# Reading nanobody substitutions against a cyanobacterial toxin

The target is a toxin from Cyanobacteriota, possibly just one domain of it.

Target sequence: MNFEWDEQKNELNISKHGFDFADAYRVFQLPIAVELDERNDYGEDRWIGIGLLDGRIVVIVYTEPDDKTIRIISLRKALTHERKRYEQYLKNRLV

Starting nanobody (VHH): QVQLVESGGGMVQPGGSLRLSCAASGFTISHYNMHWVRRAPGKGPEWVSTILPGIGITYYADSVKGRFTISRDNAKNTLYLQMNSLKPEDTALYYCAKDVFFLLGDSDELAYWGQGTQVTVSS

The two are predicted to dock like this:
């Protein structure tokens, strides 16, 4: 499994959100809730996921350019409503 | 309408193998988190394994890691659980489940389960 990104977008993401795409692989090491963004035709599948990074609930946006590669588009802390949805998801799934 | 049909269960001796199947209809299996969950007699549900949508990263409960393998065939819209080195404590009714998580949408979809397939590991 390979991870890639645009380094200029990573620099902006670090400045804006405080997260480095180099750490994104760790979001996938624990179970992550993922949804296909079907609202638009982006010319490629775009995924949005919510999971854990270093004890924080994060939202990750990514694409899959091939069957072995994840391309990171965005990584940020979950907003309040997103965290509440994730907490409800956990209550319904595993406990 | 969403439908999940599990099959492939049966009786097997300890150390044996079974392959469970879950035929899905009404949705594209590769677009959702898909799970295997089991219920042993007198116990609540226990998560077994998950496969992510897209290229399909997999996760396993510690109790089955190294013995069970989740997979899917997107062309057949079917989820699988290969169970090896079966133990009596694996005896349970096994369900596949379609997860629903909507960060972007406003759908009221609920998690879906099949009827289950019985696995019995008798010593």
């Amino acid at each position: 499994m390979n991870f890639e990104w645009d380094e200029q977008k990573n620099e902006l993401n670090i400045s804006k959100h405080g997260f480095d795409f180099a750490d994104a692989y760790r979001v996938f090491q624990l179970p992550i809730a993922v949804e296909l963004d079907e609202r638009n035709d982006y010319g490629e599948d775009r995924w949005i996921g919510i999971g854990l990074l270093d004890g924080r609930i994060v939202v990750i946006v990514y694409t899959e350019p091939d069957d072995k590669t994840i391309r990171i588009i965005s990584l940020r802390k979950a907003l309040t409503h997103e965290r509440k949805r994730y907490e409800q998801y956990l209550k319904n799934r595993l406990v | 309408q969403v439908q999940l049909v599990e099959s492939g269960g049966g009786m097997v001796q300890p150390g044996g193998s079974l392959r469970l199947s879950c035929a899905a209809s009404g949705f594209t299996i590769s677009h959702y988190n898909m799970h295997w969950v089991r219920r042993a007699p007198g116990k609540g549900p226990e998560w077994v394994s998950t496969i992510l949508p897209g290229i399909g990263i997999t996760y396993y409960a510690d109790s089955v890691k190294g013995r069970f393998t989740i997979s899917r065939d997107n062309a057949k819209n079917t989820l699988y659980l290969q169970m090896n080195s079966l133990k009596p404590e694996d005896t349970a009714l096994y369900y596949c489940a379609k997860d629903v998580f909507f960060l972007l949408g406003d759908s009221d979809e609920l998690a879906y389960w099949g009827q289950g397939t019985q696995v019995t590991v008798s010593s």

The site on the target combines a strand running from Ala33 to Leu36, neighboring hydrophobic residues such as Ile48 and Ile50, and a helix bearing Arg85, Tyr89 and Arg93. Numbering is sequential along each chain and follows no antibody scheme.

All structures and binding outcomes here come from computation, and none is measured. Each mutant is built on and compared with the template, the best design so far.

## 1. Y32F+N33F

The Y32F+N33F mutant is predicted to bind far more weakly than the template. In the binder's CDR1, Tyr32 only grazes target Glu38, while Asn33 hydrogen-bonds to the backbone of target Ile32. A phenylalanine side chain cannot make that bond, but the mutant has no reliable modelled pose, and the two effects cannot be separated.

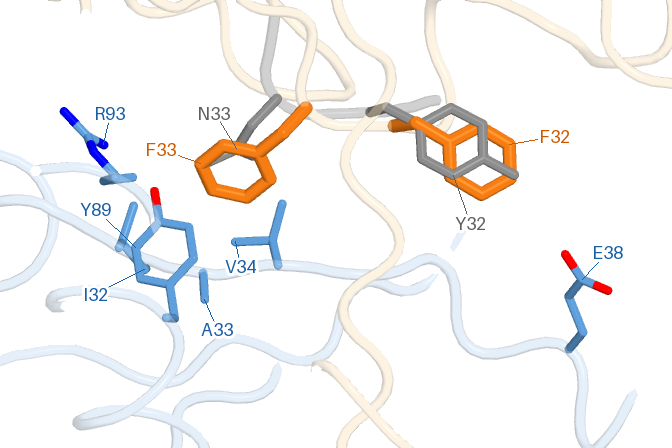
Y32F+N33F near target Ile32, Val34, Glu38 and Tyr89, with old side chains gray, new ones orange and target residues blue. The close-ups each come from a single predicted structure, whose polar contacts are dashed; the text follows the consensus of the predictions, so the two can differ.

## 2. I57F+G105T

The computed verdict on I57F+G105T is affinity-reducing. In CDR2, Phe57 keeps isoleucine's contacts with target Met1 and Phe28 and adds Ile70. In CDR3, Thr105 turns a glancing contact with target Arg85 into a backbone hydrogen bond. These added contacts do not explain the loss, and the template stays.

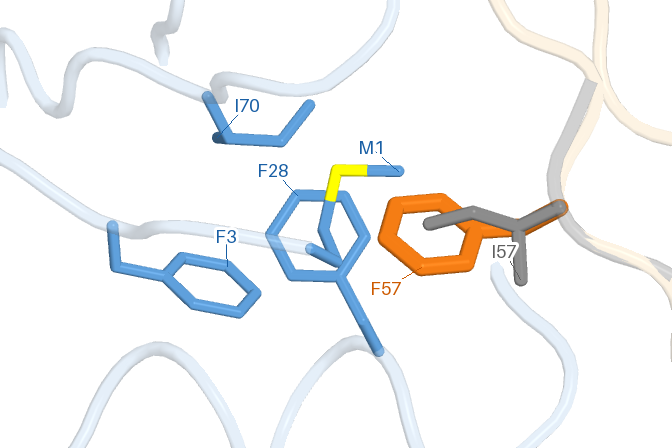
I57F beside target Met1, Phe3, Phe28 and Ile70.

## 3. F102Y+L104V

For F102Y+L104V, predicted binding is lower. In CDR3, Tyr102 keeps the backbone hydrogen bond to target Arg85 and adds one to Glu35. However, Leu104 rests against target Asp37, Arg39 and Ile48, and the shorter valine gives up that packing, a plausible cause of the decline.

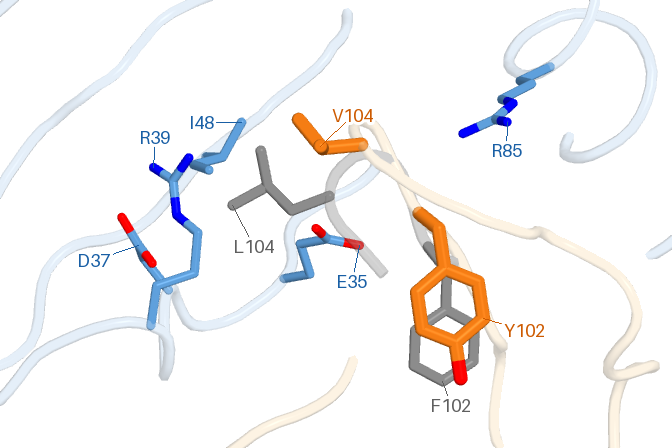
F102Y+L104V with target Glu35, Asp37, Arg39, Ile48 and Arg85.

## 4. N33D+H35Y

My read on the prediction for N33D+H35Y is a large loss in affinity. In the template, Asn33 bonds to the target's Ile32 backbone, and its CDR1 neighbor His35 bonds to and lies against target Arg93. The mutant cannot be placed with confidence. The new charge, the larger ring or both may be responsible.

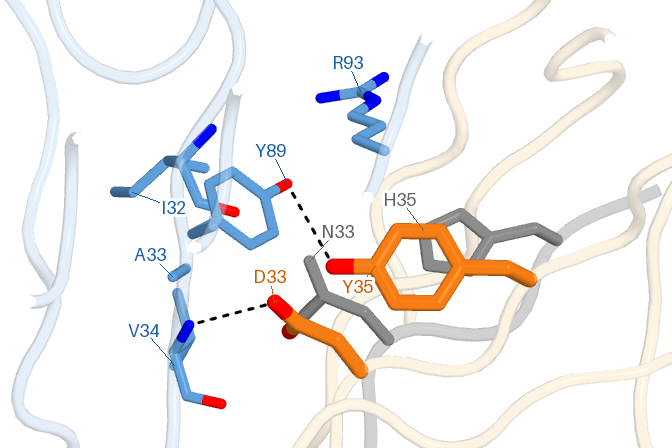
N33D+H35Y near target Ile32, Tyr89 and Arg93.

## 5. F101R

The F101R mutant is predicted to gain affinity and becomes the template. In CDR3, Phe101 sits among target Ala33, Ile50, Arg85, Tyr86 and Tyr89, whereas arginine merely brushes target Glu35. The binder's Phe102 now picks up target Ala33 and Ile50, suggesting that the loop rearranges and the neighboring ring takes over the pocket.

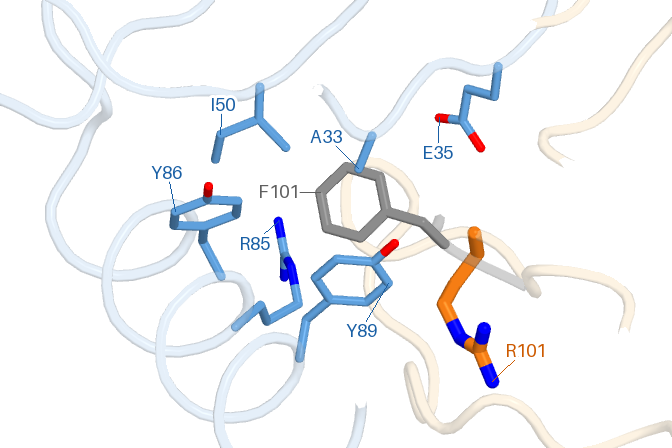
F101R with target Ala33, Glu35, Ile50, Arg85, Tyr86 and Tyr89.

## 6. Y59W

With Y59W, the modelled association deteriorates. Tyr59 in CDR2 hydrogen-bonds to the backbone of target Phe28 and lies against Phe28, Leu30 and Pro31. Tryptophan contacts target Leu30 and Ile32 without that bond, and binder Asn33 also loses its bond to the target's Ile32 backbone.

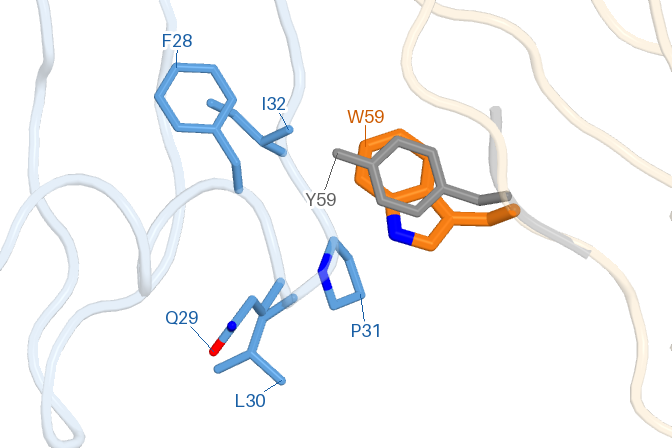
Y59W beside target Phe28, Leu30, Pro31 and Ile32.

## 7. Y59F

The Y59F mutant is expected to bind more weakly than the template. Phenylalanine still packs against target Phe28 and Leu30, trading Pro31 for Ile32, but lacks the hydroxyl. Both replacements of binder Tyr59 lose the bond to the target backbone, so that bond probably matters.

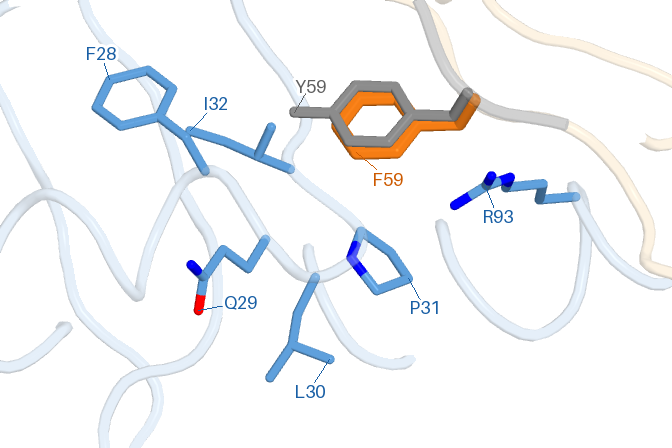
Y59F beside target Phe28, Leu30, Pro31 and Ile32.

## 8. L52F+F102G

The computed verdict on L52F+F102G is strongly affinity-reducing. Leu52 in CDR2 contacts target Ile32 and Val34, while binder Phe102 contacts target Ala33, Glu35 and Ile50. No dependable pose emerges. Glycine may empty the pocket and loosen CDR3, though crowding by the new CDR2 ring could also contribute.

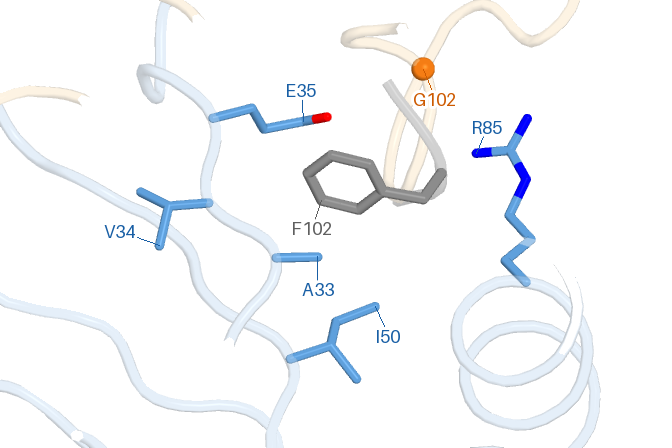
F102G with target Ala33, Glu35, Ile50 and Arg85.

## 9. H31S+N33T

For H31S+N33T, predicted binding is steady, and the template is retained. In CDR1, His31 leans on target Leu36, and Asn33 bonds to the target backbone at Ile32 and Val34. Serine and threonine only skim target Trp47 and Val34, respectively. The original contacts appear dispensable when the replacements are small and neutral.

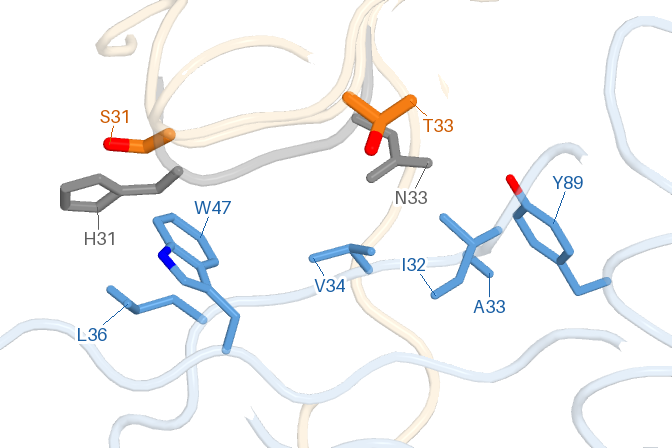
H31S+N33T near target Ile32, Val34, Leu36 and Trp47.

## 10. S30G

I read S30G as making no real difference to predicted affinity. Serine and glycine at this CDR1 position both make only marginal contact with target Trp47, so there seems little to lose. The substitution is not kept.

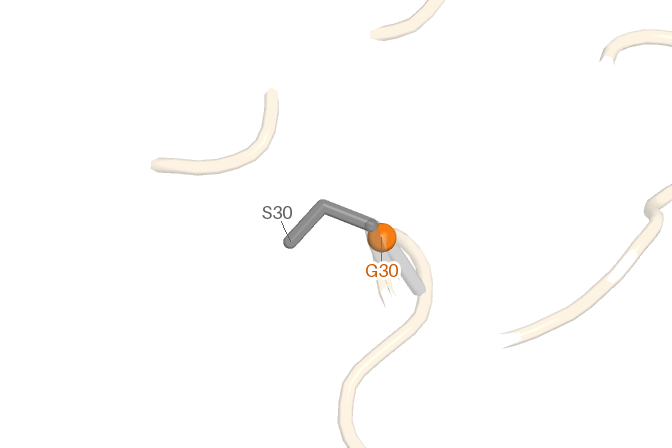
S30G, with no target residue close enough to draw.

## 11. L103I+A111F

The L103I+A111F mutant gains predicted affinity, and both CDR3 substitutions enter the template. Binder Leu103 contacts target Ile48, Ile50 and Glu82. Isoleucine keeps the first two, adds Glu35 and Gly49, and makes a backbone hydrogen bond to Glu35.

Binder Ala111 has no stable partner, whereas phenylalanine reaches target Tyr89, Asn92 and Arg93. A closer fit on the strands, new coverage of the helix or both could account for the gain.

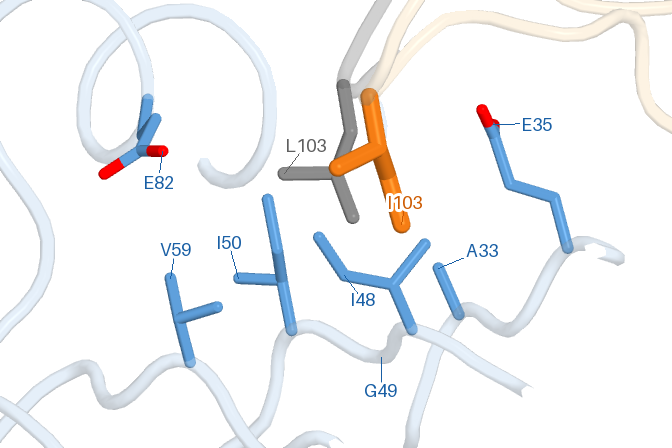
L103I among target Glu35, Ile48, Gly49, Ile50 and Glu82.

## 12. F102W

With F102W, the modelled association seems to hold. Tryptophan preserves phenylalanine's contacts with target Ala33, Arg85 and Tyr89 and extends to Gln88 and Asn92. Binder Asn33 and Thr50 lose hydrogen bonds, perhaps offsetting the extra packing. The template keeps Phe102.

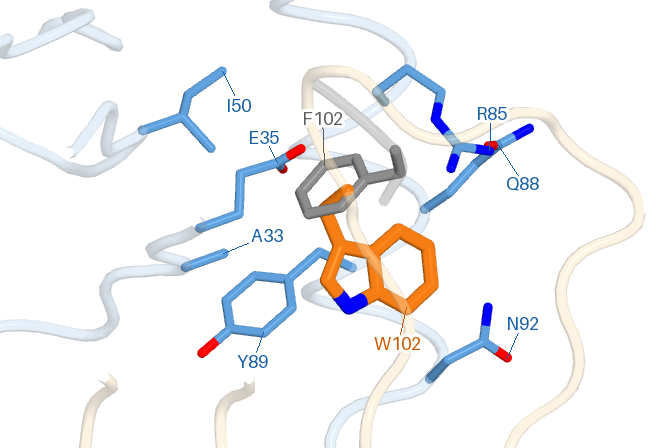
F102W with target Ala33, Arg85, Gln88, Tyr89 and Asn92.

## 13. V100Q

The V100Q mutant is expected to bind more strongly than the template and replaces it. At this CDR3 position, valine and glutamine alike scarcely reach target Glu35. Binder Leu110 gains packing against target Tyr89, but other contacts disappear, including a salt bridge from binder Arg101 to target Glu38. The contacts offer no clear explanation.

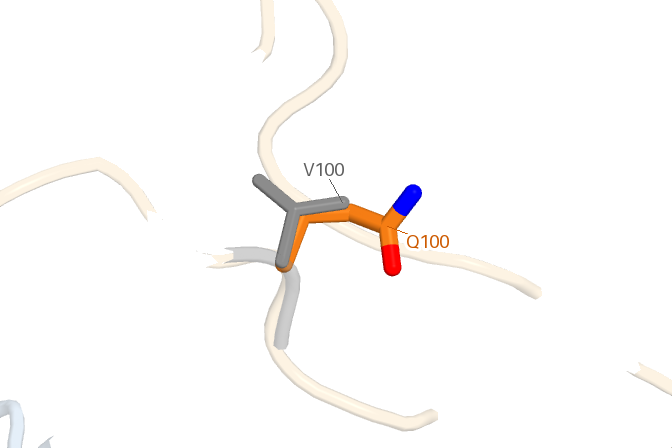
V100Q, with no target residue near enough to show.

## 14. N33Y

For N33Y, predicted binding is much lower. Binder Asn33 hydrogen-bonds to target Tyr89 and the Ile32 backbone, and with tyrosine no convincing pose is found. Because threonine is tolerated in mutant 9 without such bonds, excess bulk is a likelier cause than lost bonding alone.

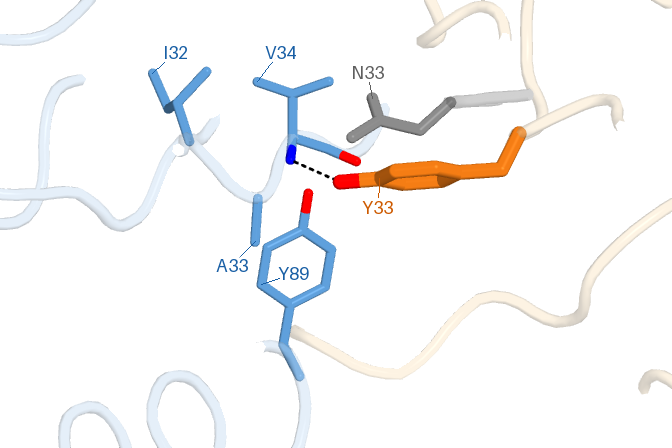
N33Y near target Ile32, Ala33, Val34 and Tyr89.

## 15. F111W

My read on F111W is a large loss in computed affinity. Binder Phe111 lies against target Tyr89, Asn92 and Arg93, while tryptophan only grazes Asn92. Elsewhere, CDR3 loses Arg101's salt bridge to target Glu35 and Ser107's backbone bond to target Arg85. The larger ring may fit poorly and unsettle the loop.

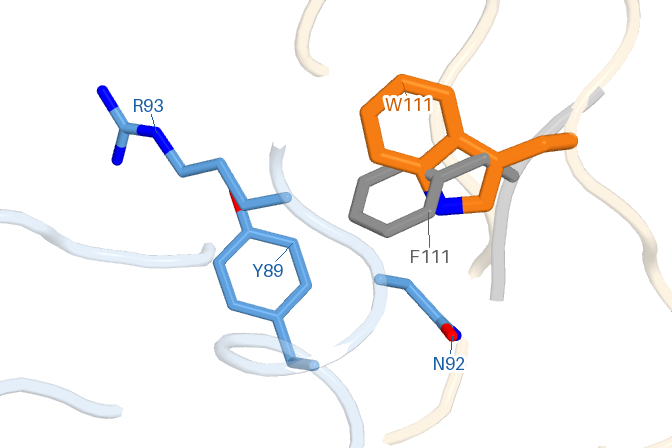
F111W beside target Tyr89, Asn92 and Arg93.

## 16. P53G

The P53G mutant is predicted to keep its affinity and is not carried forward. Pro53 in CDR2 rests on target Val34 and Trp47, which glycine hardly touches. New packing may compensate: binder Leu52 reaches target Phe28, and binder Ile55 reaches target Thr69 and Ile70.

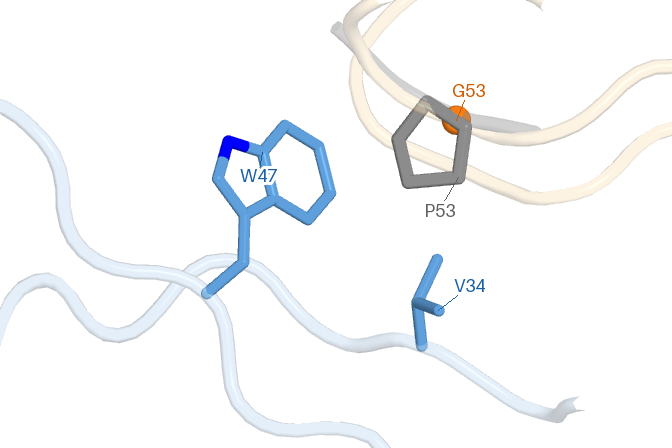
P53G beside target Val34 and Trp47.

## 17. F102E

With F102E, the modelled association deteriorates sharply. Binder Phe102 nestles among target Ala33, Ile50, Arg85, Tyr86 and Tyr89, and the glutamate mutant has no trustworthy pose. Burying a carboxylate in this largely hydrophobic pocket is probably costly, even with an arginine nearby.

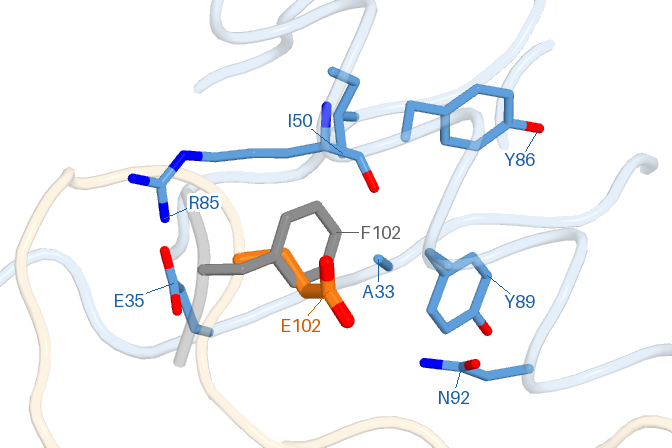
F102E among target Ala33, Ile50, Arg85, Tyr86 and Tyr89.

## 18. F111Y

The F111Y mutant is predicted to bind more weakly than the template. Tyrosine leaves phenylalanine's place against target Tyr89, Asn92 and Arg93 and contacts Leu94 instead. As with tryptophan, binder Arg101 loses its salt bridge to target Glu35. This suggests that the spot has little room for anything beyond a plain phenyl ring.

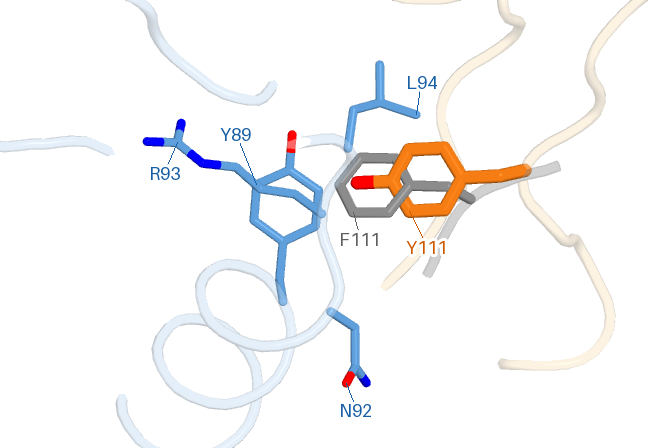
F111Y beside target Tyr89, Asn92, Arg93 and Leu94.

## 19. I55V+S107M

The computed verdict on I55V+S107M is affinity-reducing. In CDR2, Val55 retains isoleucine's contacts with target Glu64 and Asp67 but loses Met1. In CDR3, Met107 packs against target Arg85 in place of serine's backbone hydrogen bond, and Arg101 loses its links to target Glu35 and Leu36. Either substitution could be responsible, and neither is kept.

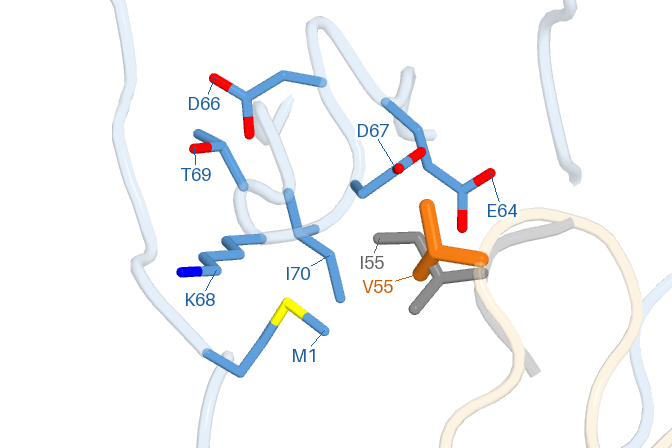
I55V near target Met1, Glu64, Asp67 and Ile70.

## What this target wants from a binder

The top-ranked design is mutant 13, which carries V100Q+F101R+L103I+A111F and is predicted to bind far better than the starting nanobody.

Final sequence: QVQLVESGGGMVQPGGSLRLSCAASGFTISHYNMHWVRRAPGKGPEWVSTILPGIGITYYADSVKGRFTISRDNAKNTLYLQMNSLKPEDTALYYCAKDQRFILGDSDELFYWGQGTQVTVSS

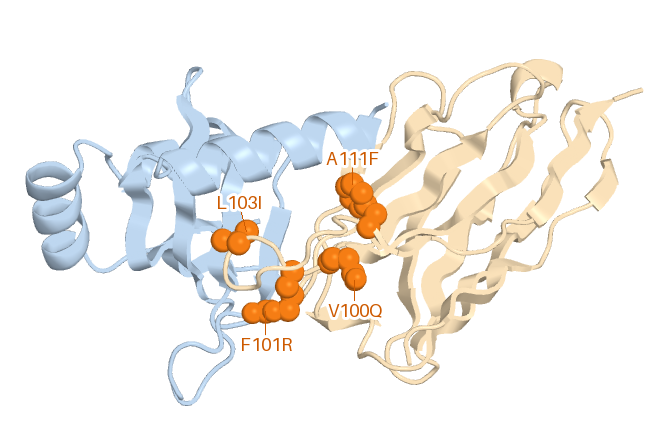
The final complex, with the target pale blue, the binder pale orange and side chains that differ from the start as orange spheres.

The predictions favor a CDR3 that bridges the target's strands and helix. Binder positions 102 to 104 make backbone hydrogen bonds to target Glu35 and present hydrophobic side chains: phenylalanine or tryptophan at 102, with Ile103 and Leu104 supported only by paired substitutions. At binder position 101, arginine outranks phenylalanine and forms a salt bridge to target Glu35 in the final model. At 111, phenylalanine suits the helix better than tyrosine or tryptophan. Glutamine is favored over valine at 100 for unclear reasons.

In the binder's other loops, the predictions favor a small, neutral, polar residue at 33 and tyrosine with its hydroxyl at 59. Paired substitutions give more tentative support for keeping His35, Leu52, Ile55 and Ile57, while positions 30, 31 and 53 tolerate smaller residues.

The changes to avoid in the binder, according to these models, are an aromatic ring at 33, loss of the hydroxyl at 59, glutamate or probably glycine at 102, and a ring bulkier than phenylalanine's at 111.